# An antibody Fv against a DUF7553 family protein

The target is a DUF7553 family protein from Haloarculaceae, possibly one domain of it.

Target sequence: MASRLAIARDAVQTASERTDDPTVHEQCQSIVQALSGLAGEETLDDDVREGDRLEQLEHQLVKLGDQTDGVVQRQLSVARDNIDRFRQERAPDWESDSQ

Starting Fv, numbered sequentially along each chain: VH: QVQLQQSGPGLVKPSGTLSLTCAVSGASITGGYGWSWVRQSPGRGLEWIGGIYAGGYAVYSPSLKSRVTMSVDQPKNQFSLHLTSVTAADTAVYYCARDEEGLDYWGQGTLVTVSS VL: DIQLTQSPSSLSVSVGDRVTITCRASQAIKKSLAWYQQKPGKAPKLLLYAASKLQSGVPSRFSGSGSGTDFTLTISSLQPEDFATYYCQHYKKLMFFGGGTKVEIK

Here is the predicted structure of the unmutated complex.
């Protein structure tokens, strides 16, 4: 079973491999590194810090998606969707109280 | 050698549900590819129905999205199509395909006839 | 929604001819356009992607060009195995196919 963050990382890695734009490539590699660290995360104590970092990564992915097309853009969309689902599954607030 | 093998019934009653499965060999369903369904009716061109990625990210054609769902079965290395409330207009050859830059591998096709 | 209009809808040609097929998008797209070949009773086969990039195993007599709204598929010297129907496809979040161009023997 692949985790949400591992799926997102692999999608960004695919985008980095497919892009002809060196700037997009370098930005994708930076995001891959960040997601690799978070996907290997052993502690859940820092959920708020993880949320802030993931929100920043999602913002970066939106900007990259706007600059890209084809398979690169689609893989960045996959990454963003999986990060968003990961964050929703770990939402801290009143949304969880209705259980 | 990636191969996509389709299965599912070729006859569906009106108002019923069309269900097809595509088994993938030679590649992992989680290998970062999209997995699409496309249909082709006799005398008409090709129509993309939608696509899905491992993890559940899915996009459906706007004209069909109210009646279509797709799913991935990771352990079986398969993905599936469900189209509800079918009519004669849904009679077509249905293809599964792997989506990368374009649809690079295709299933063999399944003729699905909607008839009472 | 993007509509793709292929022209001509059919074409009668001889082996050795240069064949050009046009695909026009209803609004500007970048280069996310693919071309497929389909023979009767068979699934389509990907020929070109990203408007001009040749899929592995496809002969170099096939080429593609275009961006924006106007795209072409060219077969520089038609071979007997090239008689088929050809489809263009735009692929982004949503995917749209052209109506096809049947290339048949004169």

All structures and binding effects here come from computation, not measurement.

## CDR-H2 and the surrounding loops

Q: Step 1 changes heavy-chain tyrosine 53 to aspartate and tyrosine 57 to glutamate. Tyr53 hydrogen-bonds to target Arg74 and rests on Val78; Tyr57 covers target Ser77, Val78 and Asp81. Should I worry about binding?

A: Yes, it is predicted to worsen sharply. No reliable pose emerges. Acids probably cover hydrophobic Val78 poorly, and the starting design remains the current lead.

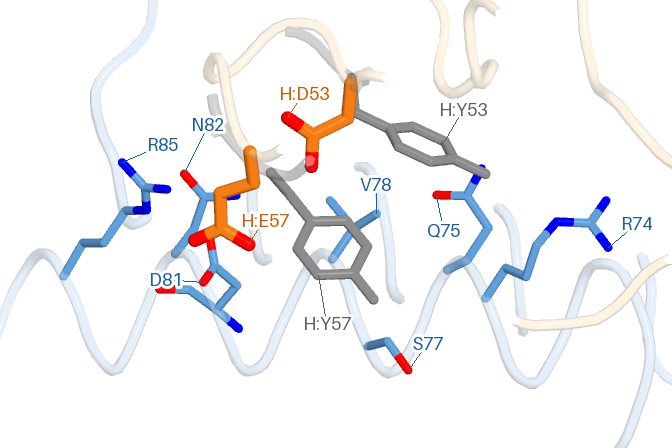
Heavy-chain Asp53 and Glu57 overlaid on the lead's pose near target Arg74, Val78 and Asp81, with old side chains gray, new ones orange and target residues blue. The close-ups each come from a single predicted structure, whose polar contacts are dashed; the text counts only contacts that most of the models share.

Q: Step 2 changes heavy-chain alanine 54 to glycine and aspartate 99 to arginine, plus light-chain serine 32 to glycine. On the target, Ala54 grazes Ile7 and Asn82, Asp99 salt-bridges Arg74, and Ser32 hydrogen-bonds to Asp69 and Gly70. Is binding preserved, improved or reduced?

A: Greatly reduced, the prediction says, with no dependable pose. Turning a salt bridge into two facing positive charges is one plausible cause.

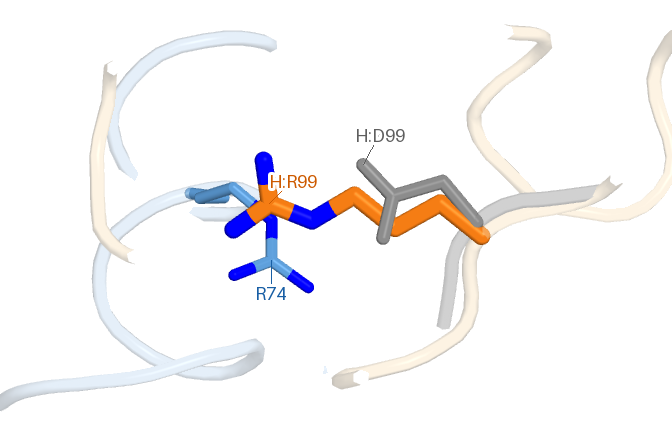
Heavy-chain Arg99 overlaid on the lead's pose beside target Arg74.

Q: Step 3 changes heavy-chain glycine 55, whose backbone bonds to target Arg4, to aspartate, and light-chain serine 32, the partner of target Asp69, to aspartate. What happens to binding?

A: It likely drops steeply. The complex cannot be modelled with confidence; light-chain Asp32 may repel target Asp69.

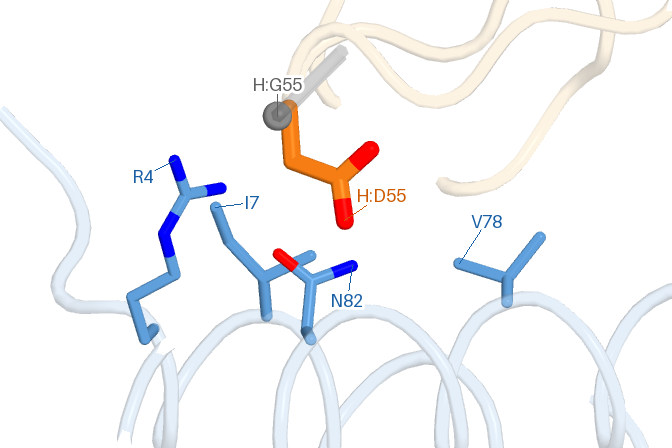
Heavy-chain Asp55 overlaid on the lead's pose near target Arg4 and Ile7.

Q: Step 4 changes heavy-chain glycine 56 to isoleucine and tyrosine 57 to glutamate, plus light-chain lysine 30 to tyrosine. On the target, Gly56's backbone bonds to Arg85, Tyr57 covers Val78 and Asp81, and Lys30 lies against Asp69. How does predicted affinity change?

A: It falls a long way, and the pose is uncertain. Heavy-chain Glu57 may again be unwelcome beside target Asp81.

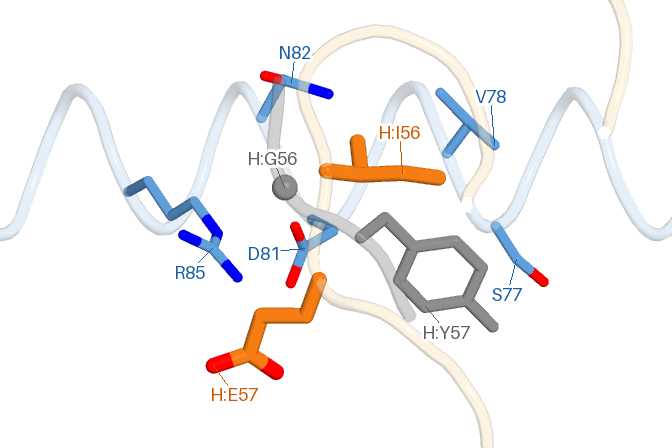
Heavy-chain Ile56 and Glu57 overlaid on the lead's pose near target Asp81 and Arg85.

Q: Step 5 changes heavy-chain tyrosine 53, which meets target Arg74 and Val78, to lysine, and light-chain lysine 92, which brushes target Asp69, Gln73 and Arg74, to serine. What affinity change is expected?

A: A large predicted decrease, without a trustworthy pose. Heavy-chain Lys53 would trade a ring for a positive charge near target Arg74, probably a poor exchange.

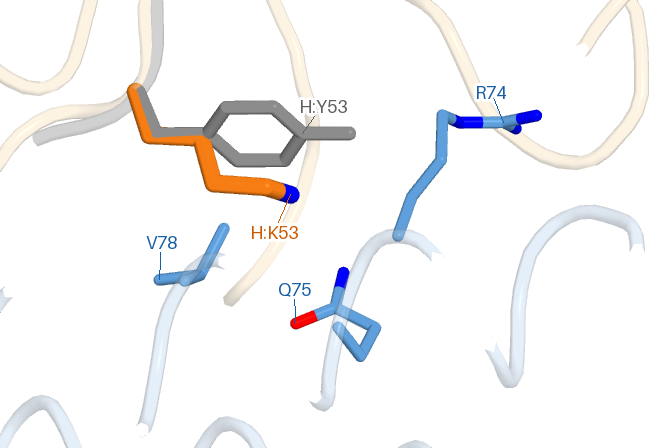
Heavy-chain Lys53 overlaid on the lead's pose near target Arg74 and Val78.

Q: Step 6 changes heavy-chain glycine 56 to aspartate and glutamate 101 to isoleucine, plus light-chain lysine 30 to arginine. The old residues touch target Arg85, Val71 and Asp69, respectively. Might this wreck binding?

A: Yes, it is predicted to weaken greatly. With no settled pose, contacts cannot reveal which replacement matters.

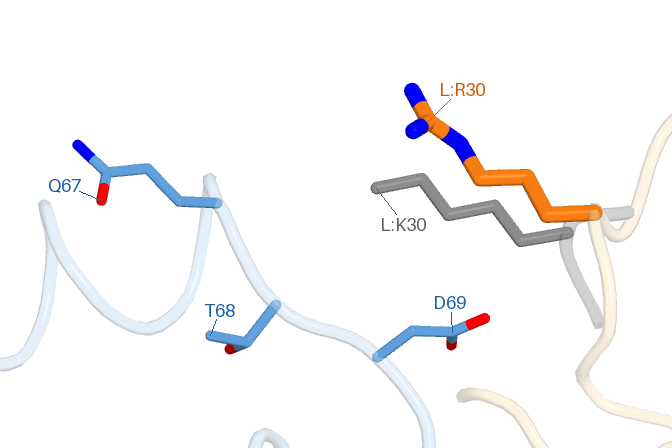
Light-chain Arg30 overlaid on the lead's pose near target Asp69.

Q: Step 7 changes heavy-chain glycine 55, bonded to target Arg4, to alanine, and tyrosine 57, lying across target Ser77, Val78 and Asp81, to asparagine. Does binding hold, improve or decline?

A: It is predicted to decline severely, and no convincing pose appears. Asparagine may be too small and polar to stand in for the ring.

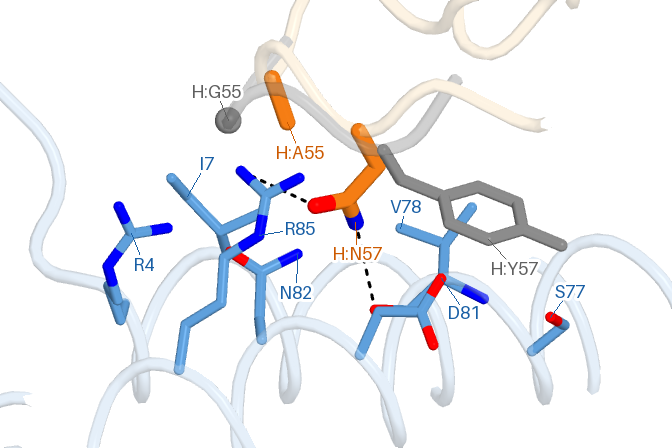
Heavy-chain Ala55 and Asn57 with target Arg4, Val78 and Asp81.

## CDR-H3, CDR-H2 and the light-chain loops

Q: Step 8 changes heavy-chain glutamate 100 to aspartate and light-chain lysine 53 to glutamate. Glu100 packs and pairs with target Arg18, and its backbone bonds to target Arg74; Lys53 has no lasting contact. What happens to binding?

A: It likely goes up, and both replacements enter the current lead. Heavy-chain Asp100 keeps only the salt bridge, while light-chain Glu53 stays clear of the target. The contacts do not explain the gain.

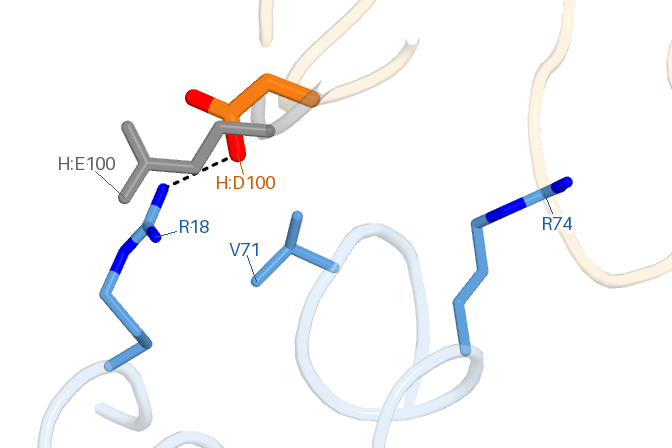
Heavy-chain Asp100 with target Arg18, Val71 and Arg74.

Q: Step 9 changes heavy-chain glycine 56 to tyrosine, tyrosine 57 to phenylalanine and glutamate 101 to isoleucine. The old residues meet target Arg85, the Val78 patch and Val71, respectively. How does predicted affinity respond?

A: It falls sharply, and the Fv shifts. Heavy-chain Tyr56 finds no stable partner, Phe57 packs only on target Val78, and Ile101 skims target Gly70. Light-chain contacts with target Asp69 and Gly70 are lost, suggesting a poorer overall fit.

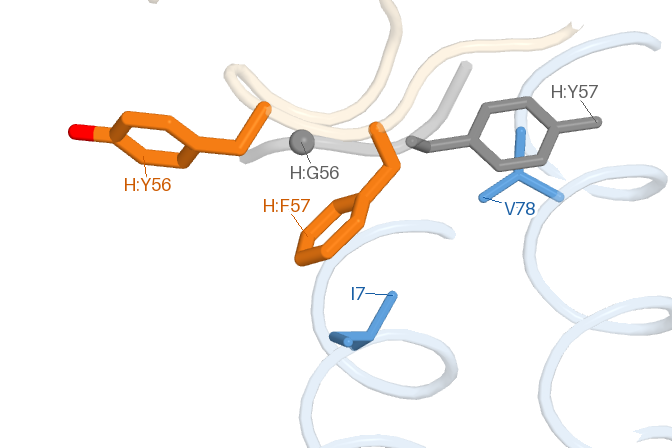
Heavy-chain Tyr56 and Phe57 with target Ile7 and Val78, the old binder overlaid on the new pose.

Q: Step 10 changes heavy-chain glycine 55 to arginine, plus light-chain lysine 92 to threonine and lysine 93 to tyrosine. On the target, Gly55 bonds to Arg4, Lys92 packs on Gln73 and bonds to Arg74, and Lys93 grazes both. What affinity change is expected?

A: A predicted increase, so all three join the current lead. Heavy-chain Arg55 packs on target Ala6 and Ile7 and salt-bridges Asp10, despite nearby Arg9. Light-chain Tyr93 covers target Ser77 and Val78 and hydrogen-bonds to Asp81 and Arg74, while Thr92 makes little contact. The wider footprint probably helps, though no replacement is tested alone.

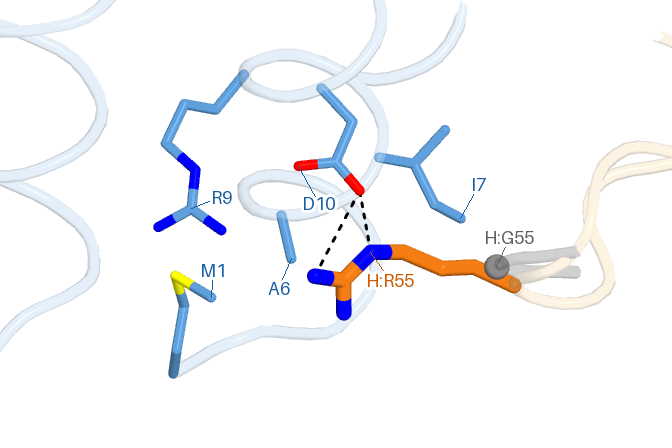
Heavy-chain Arg55 with target Ala6, Ile7, Arg9 and Asp10, the old binder overlaid on the new pose.

## The aromatic contacts

Q: Step 11 changes heavy-chain tyrosine 53 to valine, plus light-chain tyrosine 91 to serine and tyrosine 93 to tryptophan. These rings rest on target Val78, Gly70 and the Ser77–Val78 patch, respectively. Should I fear for binding?

A: Yes, a large loss is predicted. All three new residues touch the target, but light-chain Trp93 lacks the hydrogen bond to target Asp81. The pose moves and heavy-chain Arg55 leaves target Ala6 and Ile7, which may outweigh the new contacts.

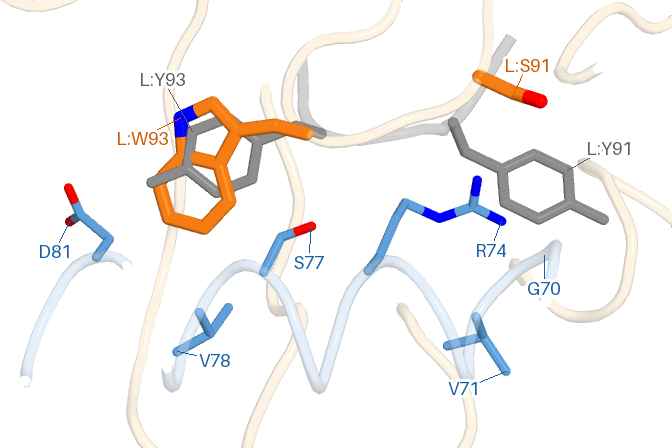
Light-chain Ser91 and Trp93 with target Gly70, Arg74, Val78 and Asp81.

Q: Step 12 changes heavy-chain tyrosine 53 to threonine and tyrosine 57 to histidine, plus light-chain tyrosine 93 to aspartate. All three touch target Val78, and the last two bond to Asp81. Is binding kept, strengthened or weakened?

A: Much weakened in the prediction, with no credible pose. Smaller polar side chains probably leave target Val78 poorly covered.

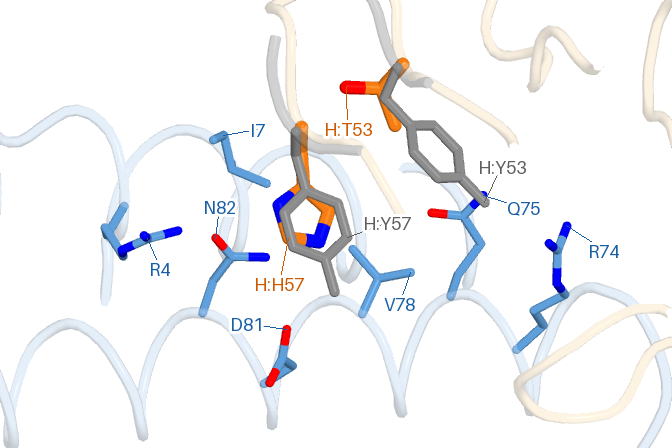
Heavy-chain Thr53 and His57 overlaid on the lead's pose near target Val78 and Asp81.

## CDR-L1 and the loops around target Arg74

Q: Step 13 changes light-chain lysine 30 to tyrosine and serine 32 to asparagine. Lys30 bonds to the target backbone at Gly65, Asp66 and Thr68 and lies against Asp69; Ser32 bonds to the target backbone at Gly70. What happens to binding?

A: It likely plunges. Light-chain Tyr30 makes no steady contact, and Asn32 bonds to target Gln73 instead. Tyrosine probably cannot mimic an ammonium group that serves several backbone oxygens.

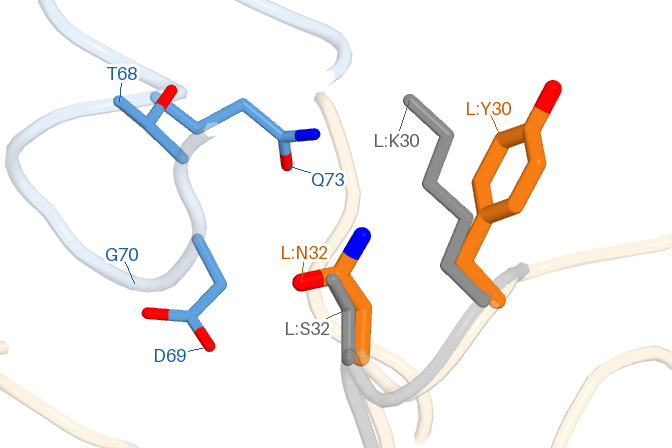
Light-chain Tyr30 and Asn32 with target Asp69, Gly70 and Gln73, the old binder overlaid on the new pose.

Q: Step 14 changes heavy-chain aspartate 100, paired with target Arg18, to phenylalanine, and light-chain tyrosine 91, resting on target Gly70, to threonine. Where does predicted affinity go?

A: Far down. Heavy-chain Phe100 packs on target Arg18, and both new backbones bond to target Arg74. That apparently cannot offset losing the salt bridge and heavy-chain Glu101's hold on target Gly70 and Val71.

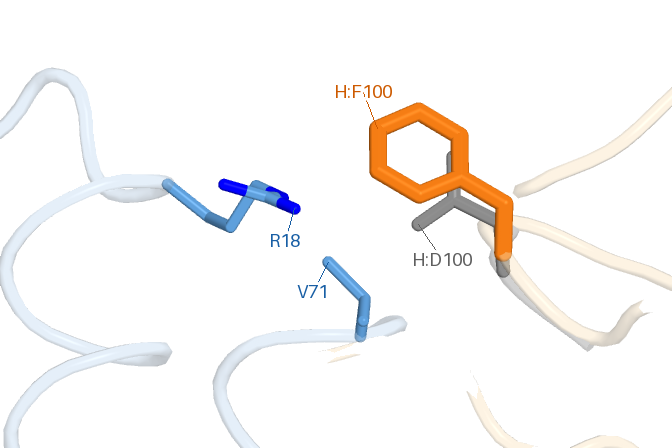
Heavy-chain Phe100 with target Arg18 and Val71.

Q: Step 15 changes heavy-chain aspartate 99, salt-bridged to target Arg74, to tyrosine, and light-chain lysine 31, which brushes target Asp69, to proline. What affinity change is expected?

A: A steep predicted decrease, with the pose unresolved. As in step 2, target Arg74 loses its acidic partner, though proline may also distort the light-chain loop.

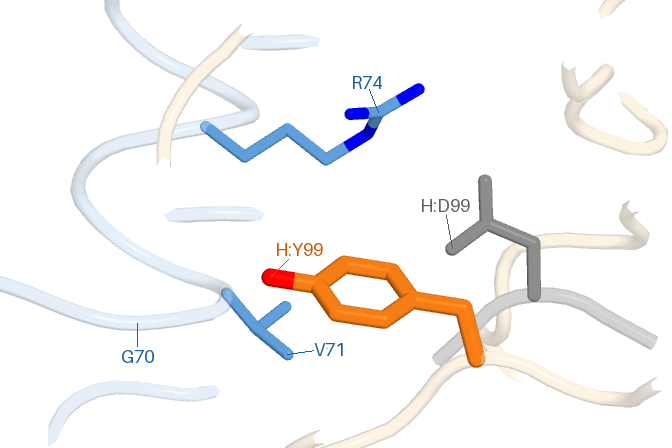
Heavy-chain Tyr99 with target Gly70, Val71 and Arg74.

Q: Step 16 changes heavy-chain alanine 58, which has no steady contact, to proline, and light-chain methionine 95, which packs on target Arg74, to glutamine. Should I worry about binding?

A: No, it is predicted to improve, and both replacements are kept. Heavy-chain Pro58 stays off the target, and light-chain Gln95 only grazes target Arg74. Heavy-chain Tyr53, Ala54 and Tyr57 gain contacts with target Arg74, Ala11 and Arg85, respectively, while light-chain Tyr91 and Tyr93 each lose one. Proline may steady CDR-H2, but its effect is not isolated.

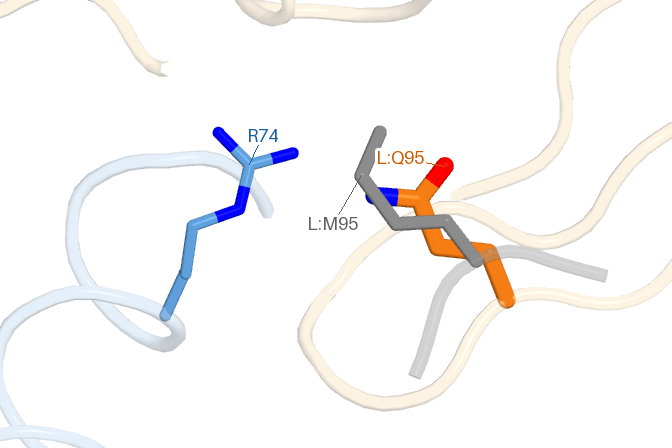
Light-chain Gln95 beside target Arg74.

## What this target wants

The best design combines steps 8, 10 and 16. It has a confidently modelled interface and is predicted to bind far better than the start.

Final Fv: VH: QVQLQQSGPGLVKPSGTLSLTCAVSGASITGGYGWSWVRQSPGRGLEWIGGIYARGYPVYSPSLKSRVTMSVDQPKNQFSLHLTSVTAADTAVYYCARDDEGLDYWGQGTLVTVSS VL: DIQLTQSPSSLSVSVGDRVTITCRASQAIKKSLAWYQQKPGKAPKLLLYAASELQSGVPSRFSGSGSGTDFTLTISSLQPEDFATYYCQHYTYLQFFGGGTKVEIK

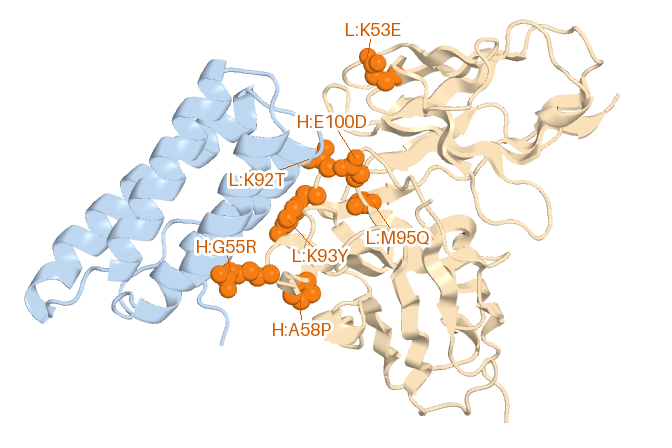
The final complex, with the target pale blue, the binder pale orange and side chains that differ from the start as orange spheres.

The predictions favor acids at heavy-chain 99 and 100, facing target Arg74 and Arg18, and arginine at heavy-chain 55, reaching target Asp10. They favor tyrosines at heavy-chain 53 and 57 and light-chain 93 around target Val78, with Tyr57 also bonding to target Asp81 and Arg85. Along target Gly65 to Val71, they favor polar partners: light-chain Lys30 and Ser32 and heavy-chain Glu101.

They disfavor replacing those tyrosines or light-chain Tyr91, enlarging heavy-chain Gly56, removing either salt-bridging acid, and placing acids beside target Asp69 or Asp81. Every step combines replacements, so each single-position preference remains an inference.